Substitutions in a minibinder against ribosomal-protein-alanine N-acetyltransferase

The target was a bacterial ribosomal-protein-alanine N-acetyltransferase.

Target sequence: METERLIMRRWREEDREPFAAMNADPEVMEHFPARLTRVQSDMMIDRMEMGFDRDGYGLWALEVRESGEFVGFTGLIYWDFPAHFTPAVEVGWRLSRAAWGRGYATEAARAALARGFGELGLKEIVSMTAVANVRSRAVMERLGMTRDPADDFDHPNVPEGSPVRRTVLYRLSRP

Starting binder sequence: SKLNKEEMVEEFKKFLDRVEEKFRKRGDSDLYKKLRKEFLDFLDKVDDEDEVREFIETFIIFIRYFLGID

The predicted pose of the binder on its target:
């Protein structure tokens, strides 16, 4: 897939180093319950690639068209952990710090949503994040997603007592 | 009264055994094998209890939160 400024593509070997660098960055990972090791980061790529082969969607690597620079990922992921709204498909993203403030997450997520509602026939797509992650919440709002405070939940797979356990849920219905 | 290295490793192996079937049912058996190997390789190189504790805690979070395997 391509957007105005981005190529949304399958993962490549050269993505592993910059992806591991962003997953180890405490600013990028501020609102996640842990940073990732190089091994864990590589395993995420391996799983994303296997998921594309199996499901026909996943988290696409993002490349800036003009520079060829890898800047993170955006895409769709299936969740079935126990929560009031699962099973569900989420639109999610994570960008390197250098790529923030350029509208890349919104641009790429719009393309992922269009594919989810169109080719995949999804009726609803969600997005979730820690309450304090105002940057990602702003992206969700720019995408036209809405939050009901009654949907807030404690993420069962985040340790009790963690400052990132309380999670907000945004929803978007197929137009 | 924190667990020592041997106790932490024992508890984490029980966790890995519990989640193995969930990896297999998702078609992720090769990923599970890589994950287990990397954990064991880490333990062969590191004896410091605080480093082992941190590694195990983040590895459990990785499996549960980032992979969504409970």
């Amino acid at each position: 897939m391509e957007t105005e400024r981005l190529i949304m593509r399958r993962w490549r070997e050269e993505d592993r180093e910059p992806f591991a660098a962003m997953n180890a960055d405490p600013e990028v990972m501020e609102h996640f319950p842990a940073r990732l090791t190089r091994v864990q980061s590589d395993m995420m790529i391996d799983r994303m690639e296997m998921g594309f082969d199996r499901d026909g969607y996943g988290l696409w690597a993002l490349e800036v068209r003009e520079s060829g620079e890898f800047v993170g990922f955006t895409g769709l992921i299936y969740w079935d952990f126990p929560a009031h709204f699962t099973p569900a498909v989420e639109v999610g993203w994570r960008l390197s710090r250098a790529a923030w403030g350029r509208g890349y997450a919104t641009e790429a997520a719009r393309a992922a949503l269009a594919r989810g509602f169109g080719e995949l026939g999804l009726k609803e797509i969600v997005s979730m994040t820690a309450v304090a992650n105002v940057r990602s919440r702003a992206v969700m709002e720019r995408l036209g997603m809405t939050r009901d405070p009654a949907d807030d939940f404690d993420h069962p797979n985040v340790p009790e007592g963690s400052p990132v356990r309380r999670t907000v849920l945004y929803r978007l219905s197929r137009p | 009264s924190k667990l020592n290295k041997e106790e932490m490793v024992e508890e984490f192996k029980k966790f890995l055994d519990r989640v193995e079937e969930k990896f297999r049912k998702r078609g992720d058996s090769d990923l599970y094998k890589k994950l287990r190997k990397e954990f064991l390789d880490f333990l062969d190189k590191v004896d410091d209890e605080d480093e082992v504790r941190e590694f195990i805690e983040t590895f459990i979070i990785f499996i549960r939160y980032f992979l969504g395997i409970d």

All structures and outcomes described here came from a structural model and remain plausible predictions, untested by experiment.

In the first round, the binder substitution p.Tyr65Gln was predicted to bind far worse than the starting design, which remained the incumbent. The tyrosine, on helix 3, had nestled among the target's Phe32, Pro33, His155 and Val158. The variant could not be placed reliably on the target, but the result suggested that this largely nonpolar patch needed the broad ring.

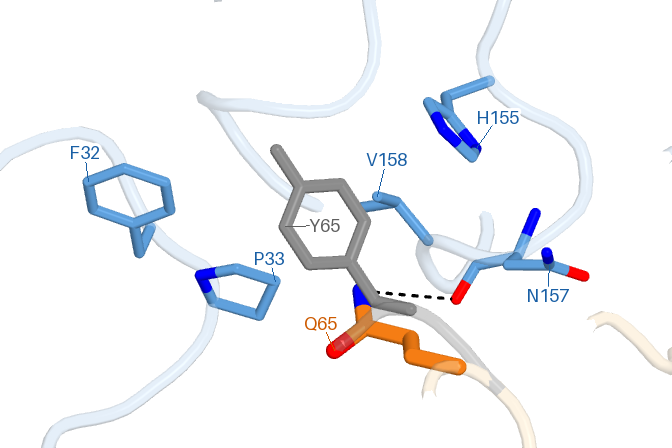
The p.Tyr65Gln site, with the old side chain gray, the new one orange, and target residues Phe32, Pro33, His155, Asn157 and Val158 blue. These views use one predicted model apiece and draw its polar contacts as dashes; some don't hold up in repeat predictions, and the text doesn't count them.

Next, p.Lys34Arg in helix 2 left predicted binding about the same. Arginine preserved the lysine's salt bridge to target Asp46 and added contact with Met43. Either positive side chain apparently served, and lysine stayed.

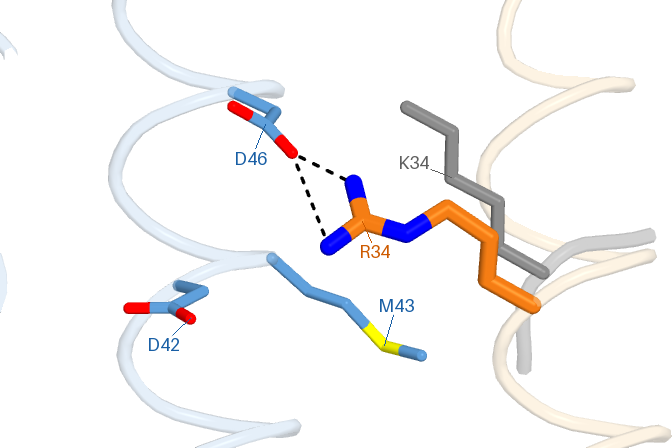
The p.Lys34Arg site with target Asp42, Met43 and Asp46.

With p.Leu31Phe, also in helix 2, the design was predicted to bind better and became the incumbent. Leucine had rested against target Met43 and Arg47; phenylalanine also reached Met50, and flexible methionines generally fit well around aromatic rings. Elsewhere, binder Phe39 met target Gln40 and binder Asp70 met Pro82, while binder Glu38 left target Val39 and binder Leu67 lost a backbone hydrogen bond to Arg47. The wider nonpolar contact probably contributed to the gain.

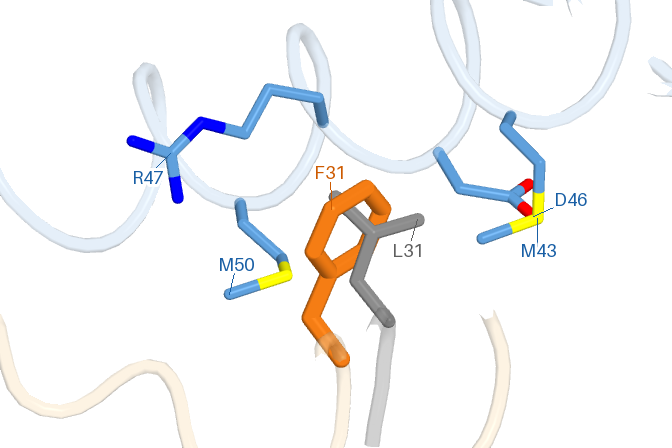
The p.Leu31Phe site with target Met43, Asp46, Arg47 and Met50.

The same exchange in helix 3, p.Leu67Phe, was predicted to bind worse and was dropped. Both side chains lay against target Arg47, so the ring found no new partner. Binder Lys22 gained a salt bridge to target Asp80 and binder Phe59 reached Met43, but the binder's Phe31 and Phe39 lost Met43 and Gln40, respectively. The extra bulk may have unsettled these contacts.

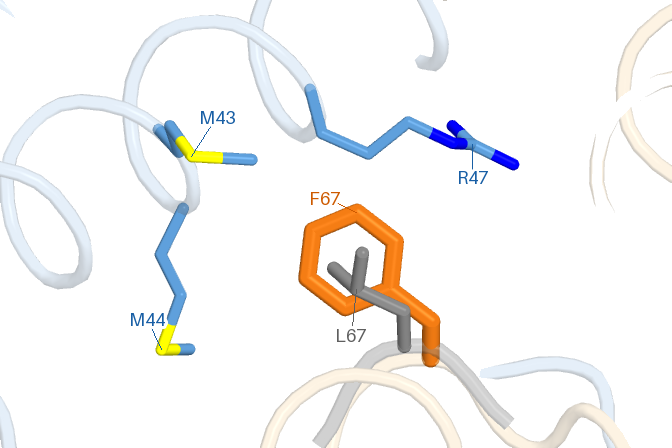
The p.Leu67Phe site with target Met43, Met44 and Arg47.

Round five introduced p.Ile69Ser in the binder's terminal loop, and the variant was predicted to bind far worse. Either residue only grazed target Asn157, so direct contacts did not explain the loss. The binder's Phe39 and Asp70 parted from target Gln40 and Pro82, while its Lys22 paired with Asp80. Isoleucine, which was retained, may have helped hold the end of the binder in shape.

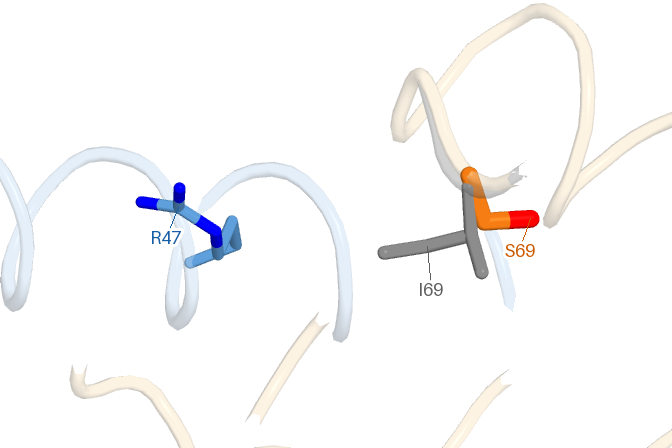
The p.Ile69Ser site with target Arg47.

The helix 3 substitution p.Phe66Asn was predicted to bind better and joined Phe31 in the incumbent. Phenylalanine had pressed against target Met29, Phe32 and Leu36, whereas asparagine merely brushed Leu36, Trp79 and Arg94. However, binder Phe42 and Phe59 now met target Val39, binder Thr58 formed a hydrogen bond to Gln40, and binder Arg26 no longer sat near the similarly charged Arg47 of the target. Removing the ring perhaps let the binder settle more favorably as a whole.

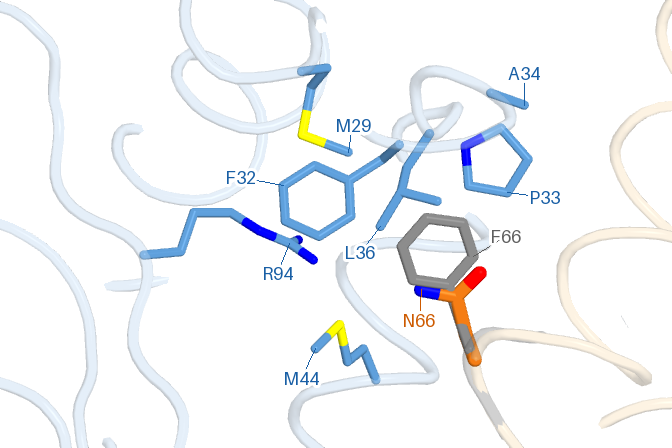
The p.Phe66Asn site with target Met29, Phe32, Pro33, Ala34, Leu36, Met44 and Arg94.

One helical turn away, p.Phe62Thr gave a design predicted to bind far worse, and it was set aside. The ring had occupied a patch formed by target Leu36, Gln40, Met43 and Met44; threonine scarcely reached Gln40 and Met43. Binder Lys34 and Glu38 also lost Met43, although Phe59 gained it, and binder Arg26 again approached target Arg47. A small polar residue probably left this hydrophobic surface poorly covered.

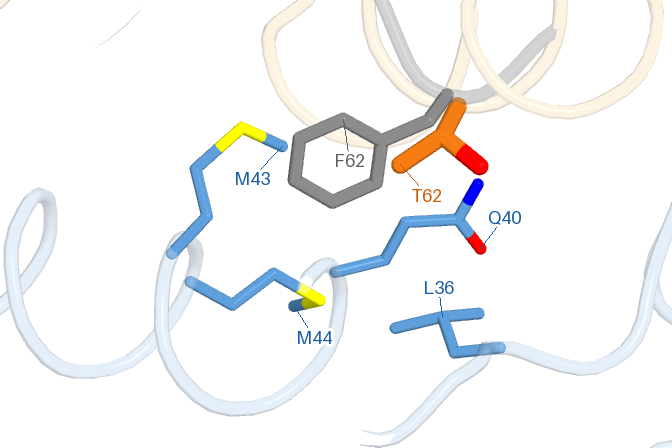
The p.Phe62Thr site with target Leu36, Gln40, Met43 and Met44.

At the same position, p.Phe62Trp was also predicted to bind far worse than the incumbent. Tryptophan kept the phenylalanine's partners, yet binder Phe39 lost its contact with target Gln40, and binder Thr58 its backbone hydrogen bond there. Binder Glu38 left Met43 and came near the target's negatively charged Asp46. Together with the threonine result, this suggested a site with a narrow tolerance for size, and phenylalanine stayed.

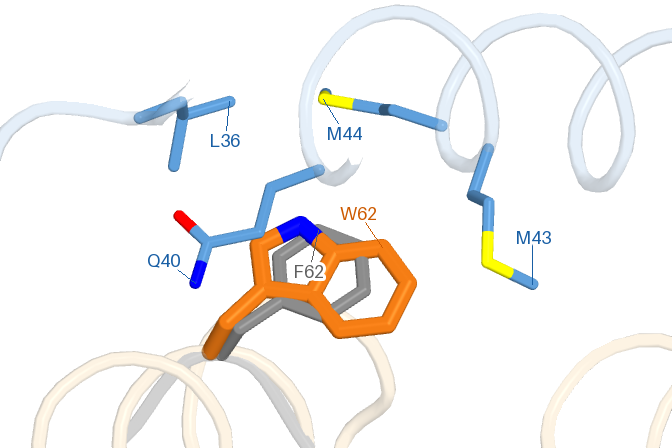
The p.Phe62Trp site with target Leu36, Gln40, Met43 and Met44.

Round nine returned to the terminal loop with p.Ile69Val, which was predicted to bind about as well as the incumbent and was not adopted. Valine, like isoleucine, only skimmed target Asn157. Links from binder Phe39, Thr58 and Ile61 to target Met43, Gln40 and Ala34, respectively, were lost without evident cost. The contrast with serine suggested that nonpolar character mattered here more than exact length.

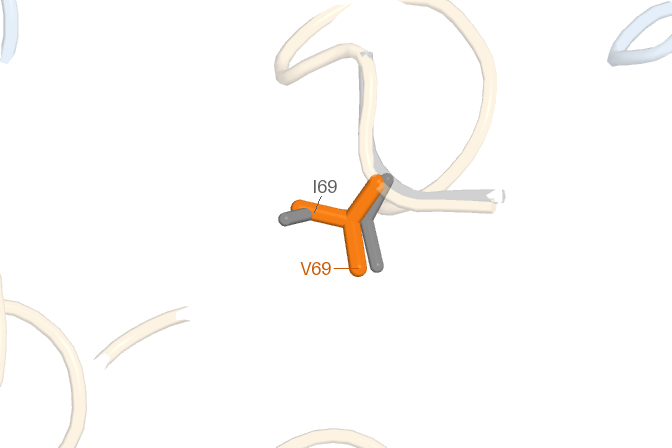
The p.Ile69Val site, with no target residue near enough to be drawn.

After p.Phe59Ser in helix 3, the design was predicted to bind better, and it took over as incumbent, carrying Phe31 and Asn66 with it. The ring had leaned on target Val39 and Gln40; serine instead formed a hydrogen bond to Gln40. Binder Phe55 also came against that glutamine, while binder Thr58 lost its backbone hydrogen bond to it. A small hydroxyl side chain plausibly suited the polar glutamine and made room for the neighboring ring.

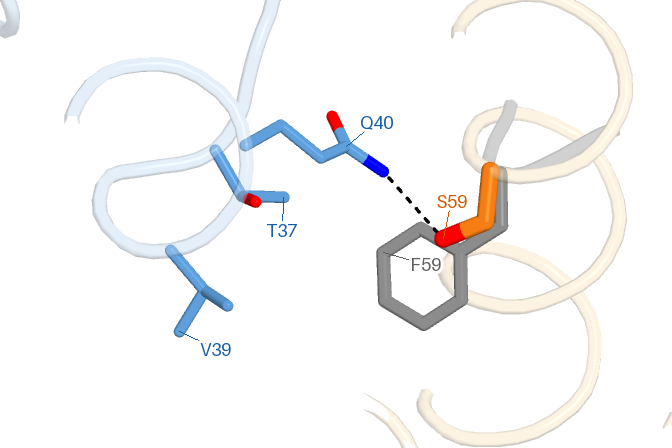
The p.Phe59Ser site with target Thr37, Val39 and Gln40.

At the start of helix 2, p.Asp28Ala made no appreciable difference to predicted binding, so aspartate remained. Salt bridges to target Arg47 and Arg54 gave way to a nonpolar contact with Met50. The new contact may have compensated, or the charge pairs may have been worth little, as is common where water competes for them.

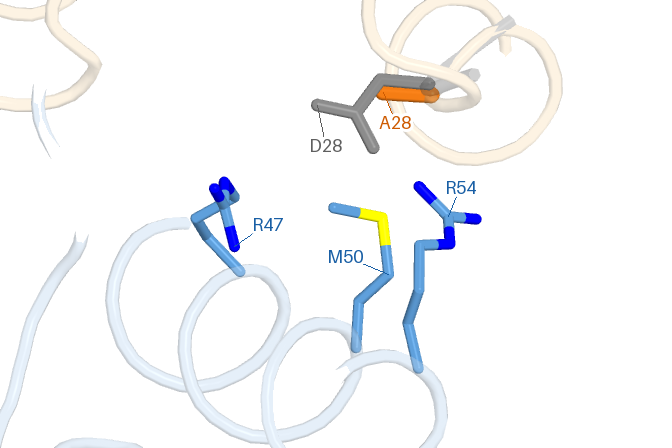
The p.Asp28Ala site with target Arg47, Met50 and Arg54.

Further along helix 2, p.Phe39Asn was predicted to bind worse and was not kept. Phenylalanine had spanned the target's Val39, Gln40 and Met43, whereas asparagine found no lasting partner. Binder Phe55 lost Gln40 as well. The ring thus seemed both to cover nonpolar surface and to support the packing nearby.

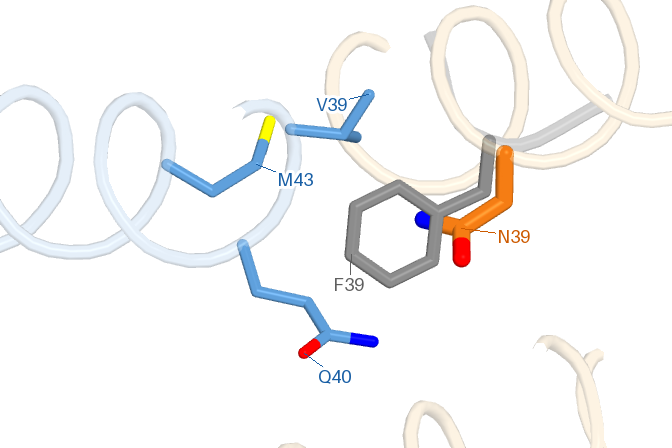
The p.Phe39Asn site with target Val39, Gln40 and Met43.

Round thirteen placed p.Arg26Met in helix 1; the variant was predicted to bind much like the incumbent, which stood. The salt bridge to target Asp80 disappeared, and a backbone hydrogen bond to target Arg54 appeared. Here too, a charge pair seemed replaceable.

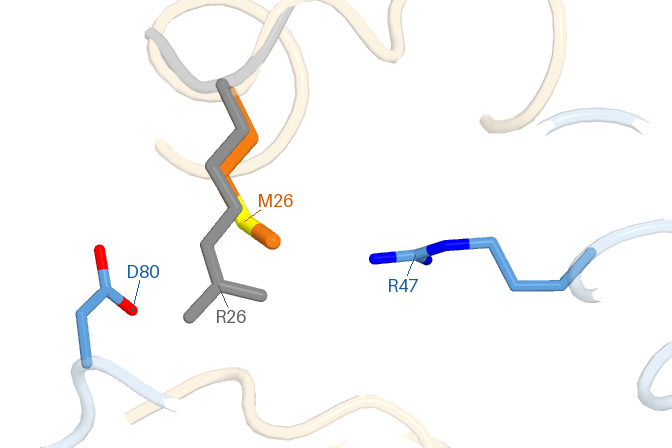
The p.Arg26Met site with target Arg47 and Asp80.

With p.Glu38Val in helix 2, predicted binding was essentially unchanged, and glutamate was retained. Both residues lay against target Met43. That contact presumably relied on the glutamate's carbon atoms, which valine could match without a charge.

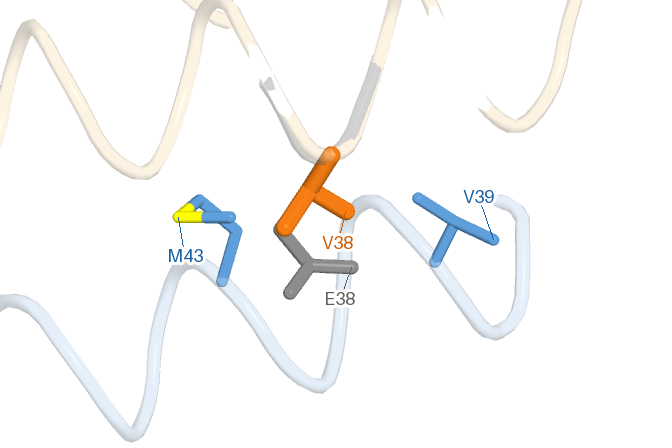
The p.Glu38Val site with target Val39 and Met43.

Position 31 changed again with p.Phe31Ser, which was predicted to bind worse. In the incumbent, the ring covered target Met43, Asp46, Arg47 and Met50; serine made only glancing contact with Arg47 and Met50. Binder Arg26 also drew close to the positive charge of Arg47. Phenylalanine stayed, and its advantage over both leucine and serine suggested that this site rewarded a broad nonpolar face.

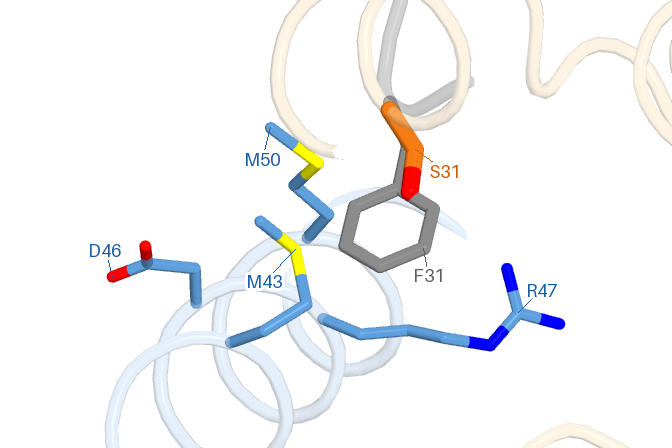
The p.Phe31Ser site with target Met43, Asp46, Arg47 and Met50.

In the loop between helices 1 and 2, p.Gly27Trp was predicted to bind about equally well and was not carried forward. Glycine had hardly reached target Arg54, whereas tryptophan lay across Arg47, Met50 and Arg54. Binder Asn66 gained a backbone hydrogen bond to Arg47, and binder Asp28 traded its salt bridges to those arginines for contact with Met50. The gains and losses may have cancelled.

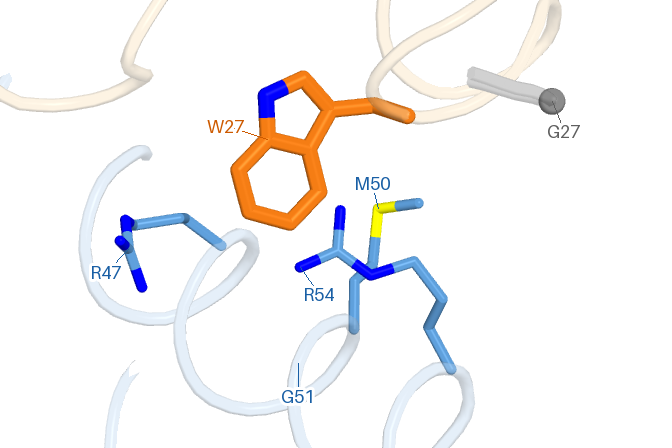
The p.Gly27Trp site, with the old binder laid onto the new pose, beside target Arg47, Met50, Gly51 and Arg54.

The best design of the series combined p.Leu31Phe, p.Phe66Asn and p.Phe59Ser, and was predicted to bind far better than the starting design.

Final binder sequence: SKLNKEEMVEEFKKFLDRVEEKFRKRGDSDFYKKLRKEFLDFLDKVDDEDEVREFIETSIIFIRYNLGID

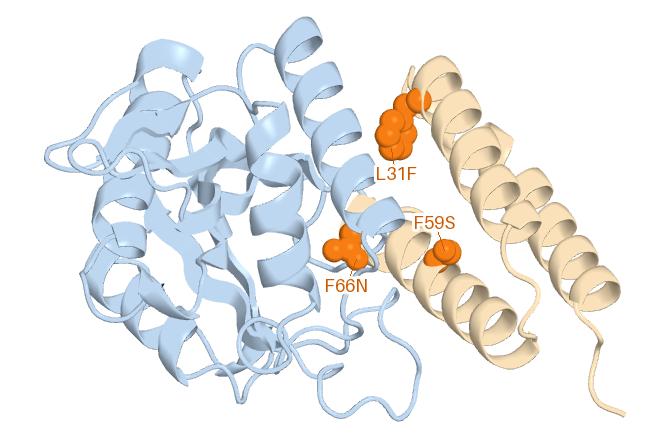
The whole final complex, with the target pale blue, the binder pale orange, and side chains differing from the start as orange spheres.

Overall, the predictions favored aromatic side chains at binder positions 31, 39, 62 and 65. Phe31, Phe39 and Phe62 gathered around Met43 on the target helix, while Tyr65 met the target loops bearing Phe32, Pro33, His155 and Val158. Smaller polar replacements weakened predicted binding at each, most severely at 62 and 65. Position 69 appeared to need a nonpolar residue such as isoleucine or valine, despite having little contact with the target.

The predictions did not favor bulk everywhere. Serine at binder position 59, hydrogen bonded to target Gln40, and asparagine at 66 each outperformed phenylalanine, and enlarging Phe62 to tryptophan or Leu67 to phenylalanine was unfavorable. Binder positions 26, 27, 28, 34 and 38 tolerated the substitutions tried, even when salt bridges were lost. The favored binder had well-fitted rings on the target's nonpolar patches, with smaller side chains beside them.